The target is the peptidase S74 domain-containing protein: MYDGINDIDLIKITQNDGSVLAIAWLGRTNYLGSIYDKTVKGLRLRKGNIQIGDGQTLNTVFKDARFNGWSIGEVFVSSPHLIPNARRDNFEKNPAYFVLIEQLQRVAAEITREIRAASLKRNRELTMELEKAKATVHDAADAIENGTDITAKSRILPKLSSAQKAVSNSTVTDESGVYYQEIAFMNWICSLVHSKVRRHSKRSTH

The starting antibody Fv, numbered sequentially along each chain, is: VH: EVQLVESGGGLIQPGGSLRLSCAASGFTFSRYAMSWVRQAPGKGLEWVSVIGVLGRTYYADSVKGRFTISRDNSKNTLYLQMSSLRAEDTAVYYCAREDDDALDYWGQGTMVTVSS VL: DIQMTQSPFTLSASVGDRVTITCRASQSVLNFLNWYQQKPGKAPKLLIYAADELESGVPSRFSGSESGTDFTLTISSLQPEDFATYYCQQDLYYPETFGQGTKVEIK

Predicted structure:
């Protein structure tokens, strides 16, 4: 599933005297991961109709440079004090440049904060699904130990299949690693209980 | 010089409401995310809330739905509106400035006591 | 929630000693780890950000390091003014969480 821009933020970046250095737009997405399309991946610097550097030039304003790859937006520099270098791969590193970079570092921190909030929402949903699956496995194990009823089989197997599918379909972020291990463990447990329910089904005729 | 001065603390009964203010000076307030952190007497630090430069807000689960962080950039002031206060909300409340997510300047704190 | 477990809770040392405080995150927090110093009756002060970056104006005897989920604050030669409580804080996941604190006492 492709991610898309669902909102845009506009930011005015100013010199200490209040004069405008740049205007930036930032695309909001669902932050499902690093952007695949290299033509829009990463924050971009522009002056006039000319791009300064590339989509990686602003990696260094992020605390973790990888989060620039989750970002989409452009910084339109307007100040005459921000002078492109001869290669047009950056601006000259003068006082106006450092004021621009310092403010862009705070914008990058805000983007990172949004990525963290989106990841938190996904991780909470995963945790809820894991807790539901644990409860379902626990209920199934209790039913197997106490139940001999064939109709109990017909109620338990669909619930186990749903729990296993929910755990198997869950998204895991590589940064944590912990949720991947929990998902793998829950898949193993669901499969084990599912196998036990099938064996009890075959033997319940007696 | 960067200064953050909290005010609005006091004694309040459970279920009451209180609004904390943080007056900022010595820096361009609108350029910084701002946070509230609290410390119960004799206890450690607890993050409460943050408001970003784009105006997005985030809360600790213990206060979500009861506290509202806001800012007025024209007055260089950060606010924390607290409602449905509980005894466990008793703490010194610090206003803090964020720079690259770390809390680089802190105010002196204002004491909130929630007691019958 | 991410638990940040500090050790030791209390540490006594002499002036000039090398002091090490450890903070363990319950899961990976990348380099989103900060250290603060708090003296009695005062607000905390930032020492280290991004696991190992020294805040401006902080003496070079303070340093931070990381190994997986274990983070270390080191004071290479303890000074009398270093009597304080030290807190680690992760800021990758919400809610942001602090360690319980380590009180450093100077003998």
């Amino acid at each position: 599933m492709y991610d898309g821009i669902n909102d845009i933020d506009l930011i005015k970046i100013t010199q200490n005297d209040g004069s405008v250095l740049a205007i930036a737009w930032l695309g909001r997405t669902n932050y499902l991961g690093s952007i695949y399309d290299k033509t829009v991946k990463g924050l971009r610097l522009r002056k006039g109709n000319i791009q300064i550097g590339d989509g990686q030039t602003l990696n260094t304003v992020f605390k973790d440079a990888r989060f620039n790859g989750w970002s989409i937006g452009e910084v339109f520099v307007s100040s005459p004090h921000l002078i492109p270098n001869a290669r047009r791969d950056n601006f000259e590193k003068n006082p106006a440049y450092f004021v621009l970079i310092e403010q862009l570092q705070r914008v990058a921190a805000e983007i990172t904060r949004e990525i963290r909030a989106a990841s938190l929402k996904r991780n909470r949903e995963l945790t809820m699904e894991l807790e539901k699956a644990k409860a379902t496995v626990h209920d199934a194990a209790d039913a197997i130990e106490n139940g001999t009823d064939i109709t109990a089989k017909s109620r338990i197997l669909p619930k186990l299949s749903s729990a296993q599918k929910a755990v198997s379909n869950s998204t895991v972020t590589d940064e944590s690693g912990v949720y991947y291990q929990e998902i793998a463990f829950m898949n193993w447990i669901c499969s084990l209980v599912h196998s036990k329910v099938r064996r009890h089904s075959k033997r319940s005729t007696h | 010089e960067v200064q953050l001065v909290e005010s609005g603390g006091g004694l309040i009964q459970p279920g009451g409401s209180l609004r904390l203010s943080c007056a900022a000076s010595g820096f361009t307030f609108s350029r910084y995310a701002m946070s509230w952190v609290r410390q119960a007497p004799g206890k450690g630090l607890e993050w409460v809330s943050v408001i970003g430069v784009l105006g997005r807000t985030y809360y600790a689960d213990s206060v979500k739905g009861r506290f509202t962080i806001s800012r007025d950039n024209s007055k260089n002031t950060l606010y924390l509106q607290m409602s449905s206060l509980r005894a466990e909300d008793t703490a010194v409340y610090y206003c803090a400035r964020e720079d690259d997510d770390a809390l680089d300047y802190w105010g002196q704190g204002t004491m909130v006591t929630v007691s019958s | 929630d991410i638990q940040m477990t500090q050790s030791p809770f209390t540490l006594s040392a002499s002036v000039g000693d090398r002091v090490t405080i450890t903070c363990r995150a319950s899961q990976s927090v990348l380099n989103f780890l900060n250290w603060y110093q708090q003296k009695p009756g005062k607000a905390p002060k930032l020492l280290i950000y991004a696991a190992d970056e020294l805040e401006s104006g902080v003496p070079s005897r303070f340093s931070g390091s990381e190994s997986g989920t274990d983070f270390t604050l080191t004071i290479s030669s303890l000074q009398p003014e270093d009597f304080a409580t030290y807190y680690c804080q992760q800021d990758l996941y919400y809610p942001e969480t602090f360690g319980q604190g380590t009180k450093v006492e100077i003998k």

All structures and effects on binding here are computed predictions, not measurements.

## Step 1: Heavy 53

Does heavy V53→L do anything to binding at all? Yes, it is predicted to strengthen it. In CDR-H2, valine rests against target E110, whereas leucine lies against target R106, perhaps because its extra length reaches the arginine's hydrocarbon stem. This variant becomes the baseline, the design on which further mutations are made.

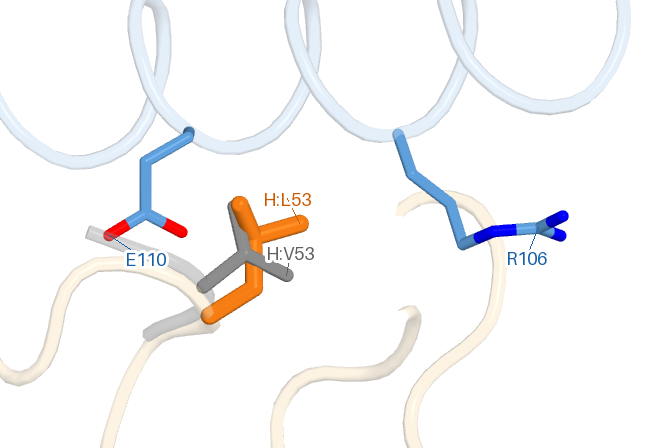
Heavy V53→L near target R106 and E110, with the old side chain gray, the new one orange and target residues blue. These views use one predicted model apiece and draw its polar contacts as dashes; some don't hold up in repeat predictions, and the text doesn't count them.

## Step 2: Heavy 31 and CDR-L3

Does the variant with heavy R31→G, light D91→G and light L92→Y bind less well than the baseline? No, it is predicted to bind better. Heavy G31 in CDR-H1 gives up hydrogen bonds to target T14, N16 and Q103. Light G91 loses a salt bridge to target K63, and its backbone bonds to target R113 instead of R116. Light Y92 keeps a backbone bond to target R116 and adds packing against it.

The antibody also shifts, bringing heavy L53 against target V107 and heavy L54 against target L26. The glycines may make room for this, but no mutation can be credited alone. All three carry forward.

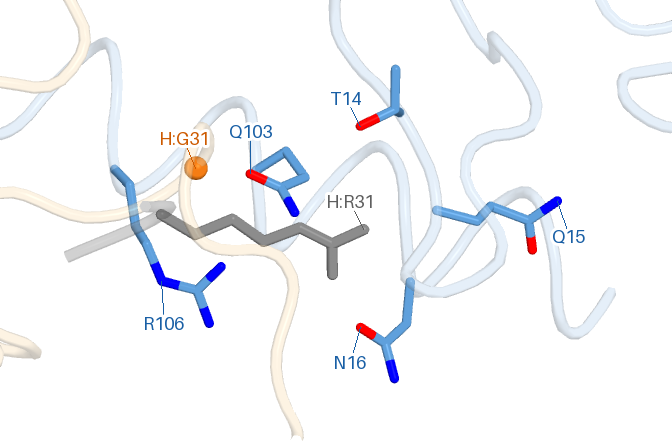
Heavy R31→G near target T14, N16, Q103 and R106.

## Step 3: CDR-H2, H3 and L3

Does binding rise after heavy L54→F, heavy D101→S, light Y92→E and light Y93→H? No, predicted binding falls. Heavy F54 extends its packing to target V107 and I111, but heavy S101 cannot keep aspartate's salt bridges to target K63 and R113. Light E92 loses its backbone bond to target R116, and light H93 no longer lies against that arginine. These losses may outweigh the added packing. The baseline stands.

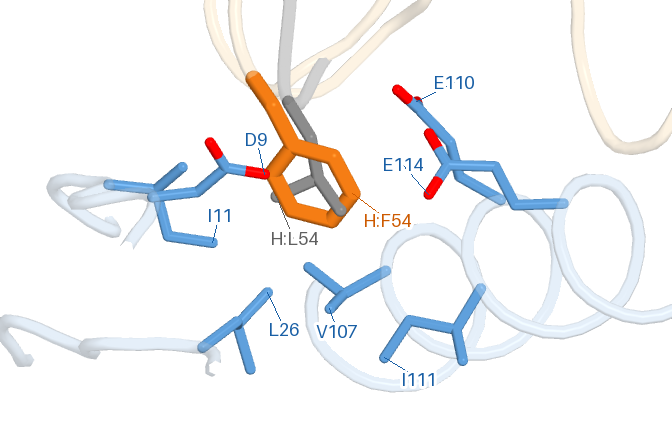
Heavy L54→F near target I11, L26, V107 and I111.

## Step 4: CDR-H3, L1 and L3

What's the likely effect of heavy D101→N, light N31→D and light Y94→F? A loss in binding is predicted. Light D31 gains a salt bridge to target K63, but heavy positions 100 and 101 both lose theirs. Heavy N101 holds target R113 by only a hydrogen bond, while light F94 still rests against it. Weaker charge pairing is a plausible cause, and the set is dropped.

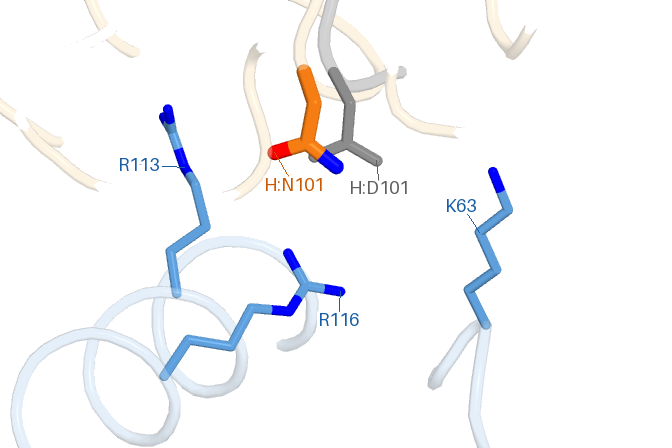
Heavy D101→N near target K63, R113 and R116.

## Step 5: Heavy 101

Does heavy D101→N do anything on its own? Yes, it weakens modelled binding. Asparagine is similar in size but uncharged, so the salt bridges to target K63 and R113 disappear. Light Y92 also loses its backbone bond to target R116. The negative charge seems useful in this baseline, which keeps its aspartate.

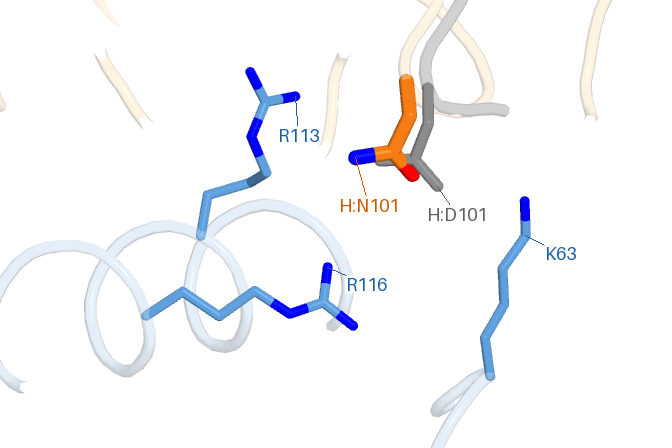
Heavy D101→N beside target K63, R113 and R116.

## Step 6: Heavy 52

Does the heavy G52→A variant bind less well than the baseline? No, it is expected to bind about as well. The added methyl group in CDR-H2 settles against target E110, which glycine only grazes, while light F32 loses its packing with target K63. The two effects may cancel. The baseline is unchanged.

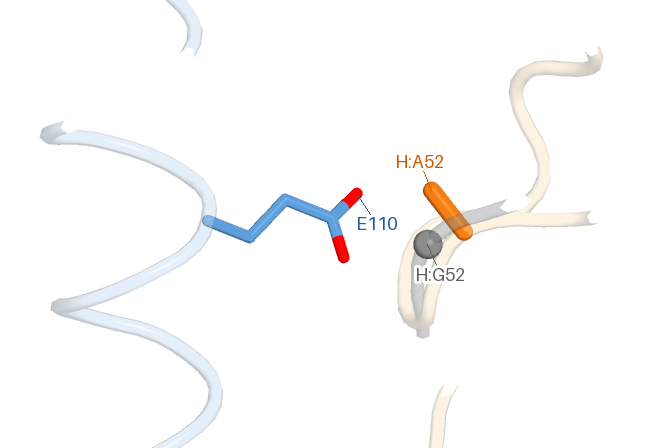
Heavy G52→A beside target E110.

## Step 7: Heavy 54 and CDR-L3

Does binding rise after heavy L54→I, light Y92→R and light Y94→F? No, it is predicted to fall sharply. Heavy I54 and light F94 preserve their predecessors' contacts. Light R92 forms a salt bridge with target E175, but brings positive charge close to target R116 and loses the backbone bond to it. Light G91's bond to target R113 goes too. Repulsion between the arginines may contribute, and the baseline stays.

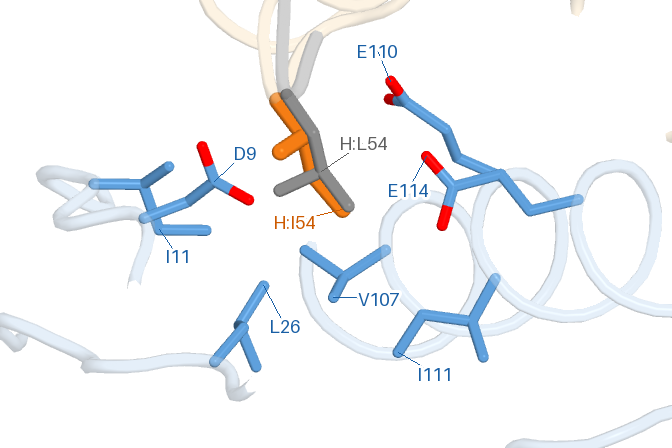
Heavy L54→I near target D9, I11, L26 and E110.

## Step 8: CDR-H1 and H2

What's the likely effect of heavy F27→Y, heavy Y32→L and heavy L54→K? The prediction is a loss in binding. Heavy Y27 finds no lasting contact, and heavy L32 lacks the hydroxyl to hydrogen-bond with target R106. Heavy K54 gains salt bridges to target D9 and E114, yet its charge may sit poorly beside the nonpolar target I11 and L26. None is kept.

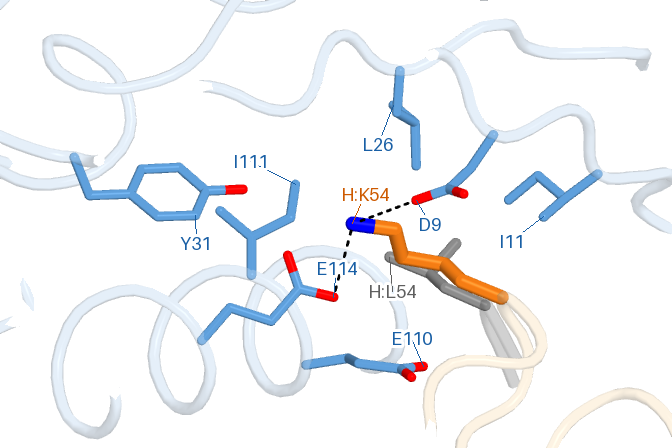
Heavy L54→K near target D9, I11, L26 and E114.

## Step 9: CDR-H3 and light 92

Do heavy D99→L, heavy D100→R and light Y92→V affect binding at all? Yes, they greatly weaken predicted binding. Heavy position 99 loses its salt bridge to target R106, and heavy positions 100 and 101 lose theirs to target K63. Light V92 still touches target R116 but loses the backbone bond. Stripping acids from a loop that faces positive charges is probably costly. The baseline holds.

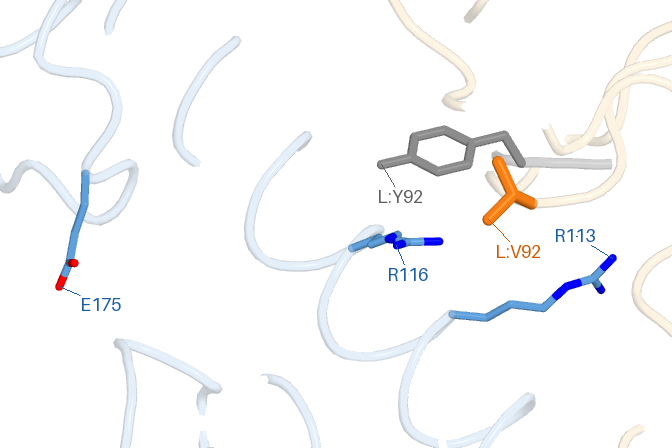
Light Y92→V near target R113, R116 and E175.

## Step 10: Heavy 52, CDR-L1 and L3

Does the variant with heavy G52→A, light N31→D, light F32→Y and light Y93→L bind less well than the baseline? No, it is modelled to bind better. Light D31 takes over the pairing with target K63 from heavy D100 and D101. Light Y32 keeps the ring's packing and adds a hydrogen bond to target R116. Light L93 stays against that arginine while trading target L120 for A117, and heavy A52 meets target E110.

Since the alanine alone is neutral, the light-chain mutations probably contribute, though their shares are unknown. All four enter the baseline.

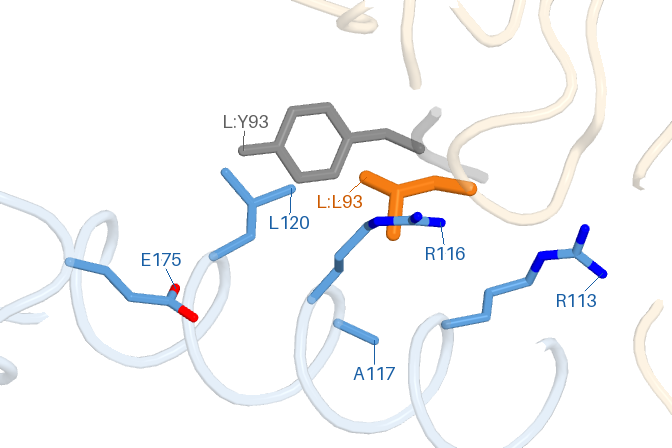
Light Y93→L near target R116, A117 and L120.

## Step 11: The heavy loops and light 94

Does binding rise after heavy G26→Y, heavy R56→H, heavy E98→D and light Y94→V? No, computed binding drops steeply. Heavy H56 in CDR-H2 offers hydrogen bonds to target D9 and R28 in place of salt bridges to target D7 and D9. Light V94 loses the ring's contact with target R113. Heavy D98 still pairs with that arginine, and heavy Y26 makes no stable contact. Heavy 56 and light 94 therefore look the likelier causes. The set is discarded.

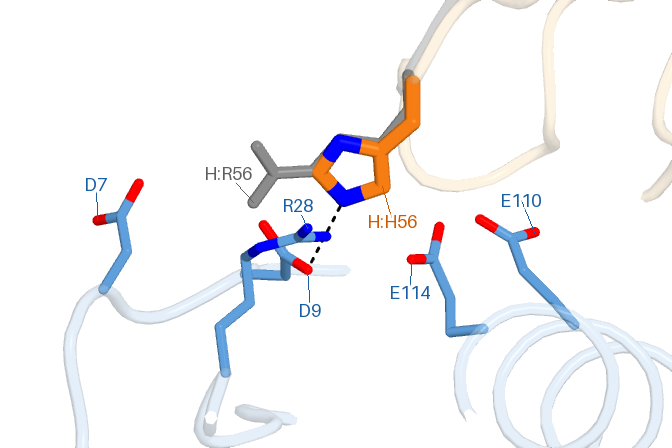
Heavy R56→H near target D7, D9 and R28.

## Step 12: CDR-H2 and light 94

What's the likely effect of heavy L53→Y, heavy G55→K and light Y94→F? A large loss in binding is expected. Heavy Y53 exchanges packing with target R106 for a hydrogen bond to target Q103. Heavy K55 finds no partner, and light F94 remains against target R113. The contacts do not explain so large a drop, though the loop may depend on glycine's flexibility. The baseline remains.

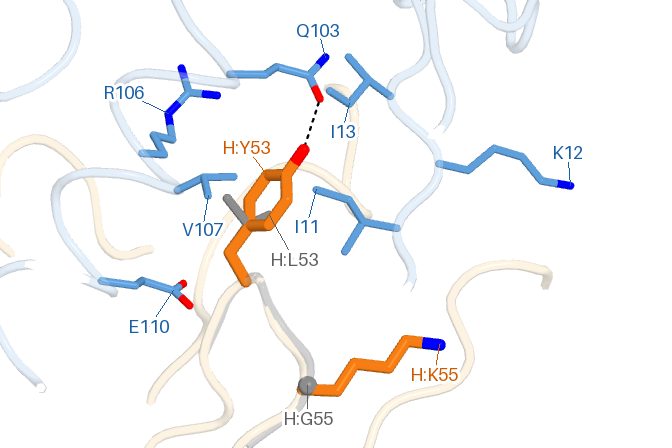
Heavy L53→Y and G55→K near target I11, Q103, R106, V107 and E110.

## Step 13: Heavy 53 and 101, light 96

Do heavy L53→I, heavy D101→N and light E96→L change binding at all? Yes, they are predicted to strengthen it. Heavy I53 leaves target I11 and V107 and lies against target R106 and E110. Heavy N101 and light L96 in CDR-L3 both give up salt bridges to target R113. Meanwhile, heavy Y32 regains a hydrogen bond to target R106 lost in step 10, and heavy R56 switches from target D7 to E114.

The contacts do not clearly explain the gain. Heavy D101→N, unfavorable in step 5, may cost less now that light D31 pairs with target K63, or its companions may offset it. All three carry forward.

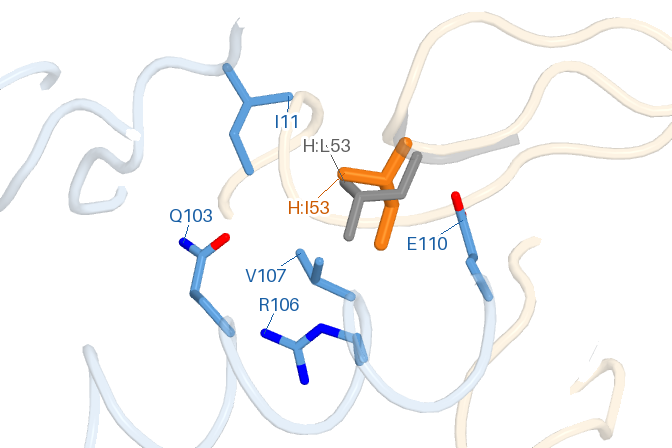
Heavy L53→I near target I11, R106, V107 and E110.

## Step 14: Heavy 28 and 53, light 96

Does the variant with heavy T28→S, heavy I53→N and light L96→Y bind less well than the baseline? Yes, weaker binding is predicted. Each new residue makes hydrogen bonds: heavy S28 to target T14 and N16, heavy N53 to the backbone of target R106, and light Y96 to target R113. However, heavy positions 28 and 53 lose their packing, and light G91 loses its bond to target R113. The new polar bonds, which compete with water, may not repay those losses. The baseline is retained.

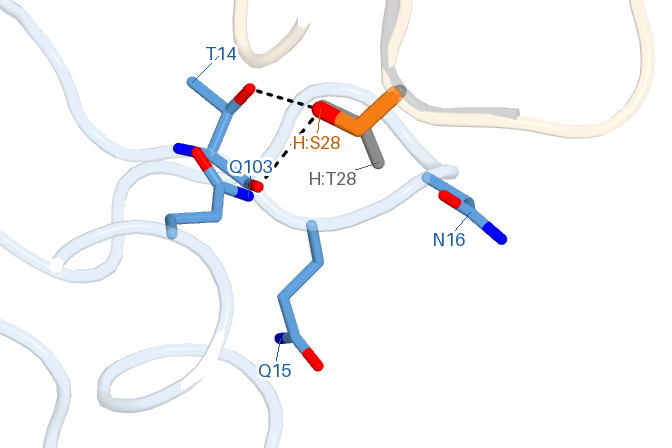
Heavy T28→S near target T14, Q15 and N16.

## Step 15: CDR-H1, H2 and L1

Does binding rise after heavy S30→E, heavy R56→Y and light L30→F? No, modelled binding falls. Heavy E30 gains a hydrogen bond to target T14, and light F30 makes no consistent contact. Heavy Y56 hydrogen-bonds to target D9 and R28 but forfeits the salt bridges to target D9 and E114. As in step 11, positive charge seems valuable here despite the nearby target R28. These mutations are not adopted.

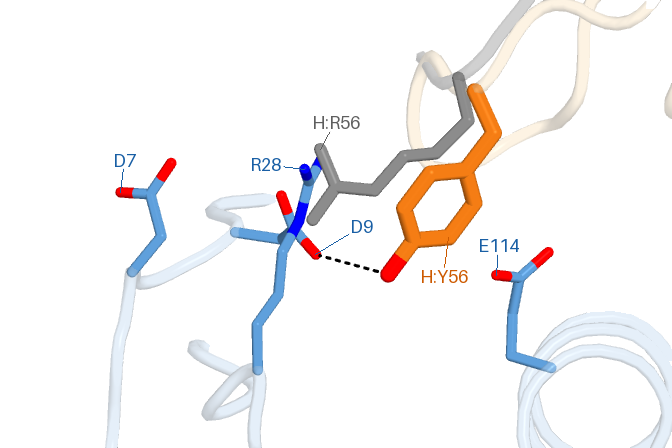
Heavy R56→Y near target D7, D9, R28 and E114.

## What the predictions favor

The best design comes from step 13 and is predicted to bind far better than the start, with a confidently modelled interface. It carries heavy R31→G, G52→A, V53→I and D101→N, and light N31→D, F32→Y, D91→G, L92→Y, Y93→L and E96→L.

Its sequence is: VH: EVQLVESGGGLIQPGGSLRLSCAASGFTFSGYAMSWVRQAPGKGLEWVSVIAILGRTYYADSVKGRFTISRDNSKNTLYLQMSSLRAEDTAVYYCAREDDNALDYWGQGTMVTVSS VL: DIQMTQSPFTLSASVGDRVTITCRASQSVLDYLNWYQQKPGKAPKLLIYAADELESGVPSRFSGSESGTDFTLTISSLQPEDFATYYCQQGYLYPLTFGQGTKVEIK

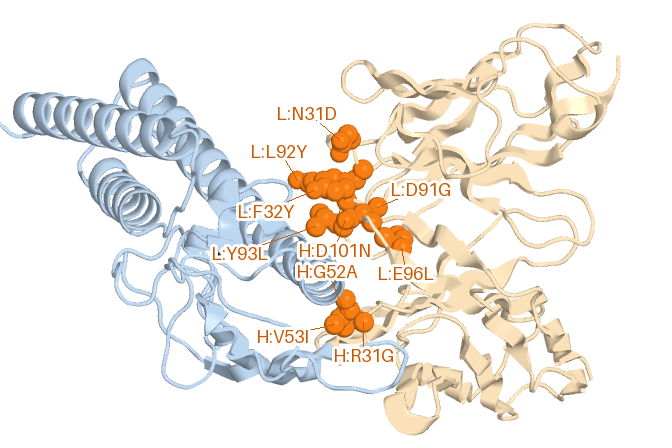
The final complex, with the target pale blue, the binder pale orange and side chains that differ from the start as orange spheres.

The predictions favor well-placed opposite charges: heavy E98 facing target R113, heavy D99 facing target R106, light D31 facing target K63, and heavy R56 facing target D9 and E114. They also favor tyrosines along the target's arginines, with heavy Y32 at R106, light Y32 and Y92 at R116, and light Y94 at R113. Medium-sized aliphatic residues suit heavy 53, heavy 54 and light 93, while glycines at heavy 31 and light 91 bond through their backbones.

Most mutations come in groups, so individual preferences are inferences. The predictions disfavor sets that remove the charge at heavy 56 or 99, put polar groups at heavy 53 to 55, take away the ring at heavy 32 or light 94, or place a positive charge at light 92 beside target R116.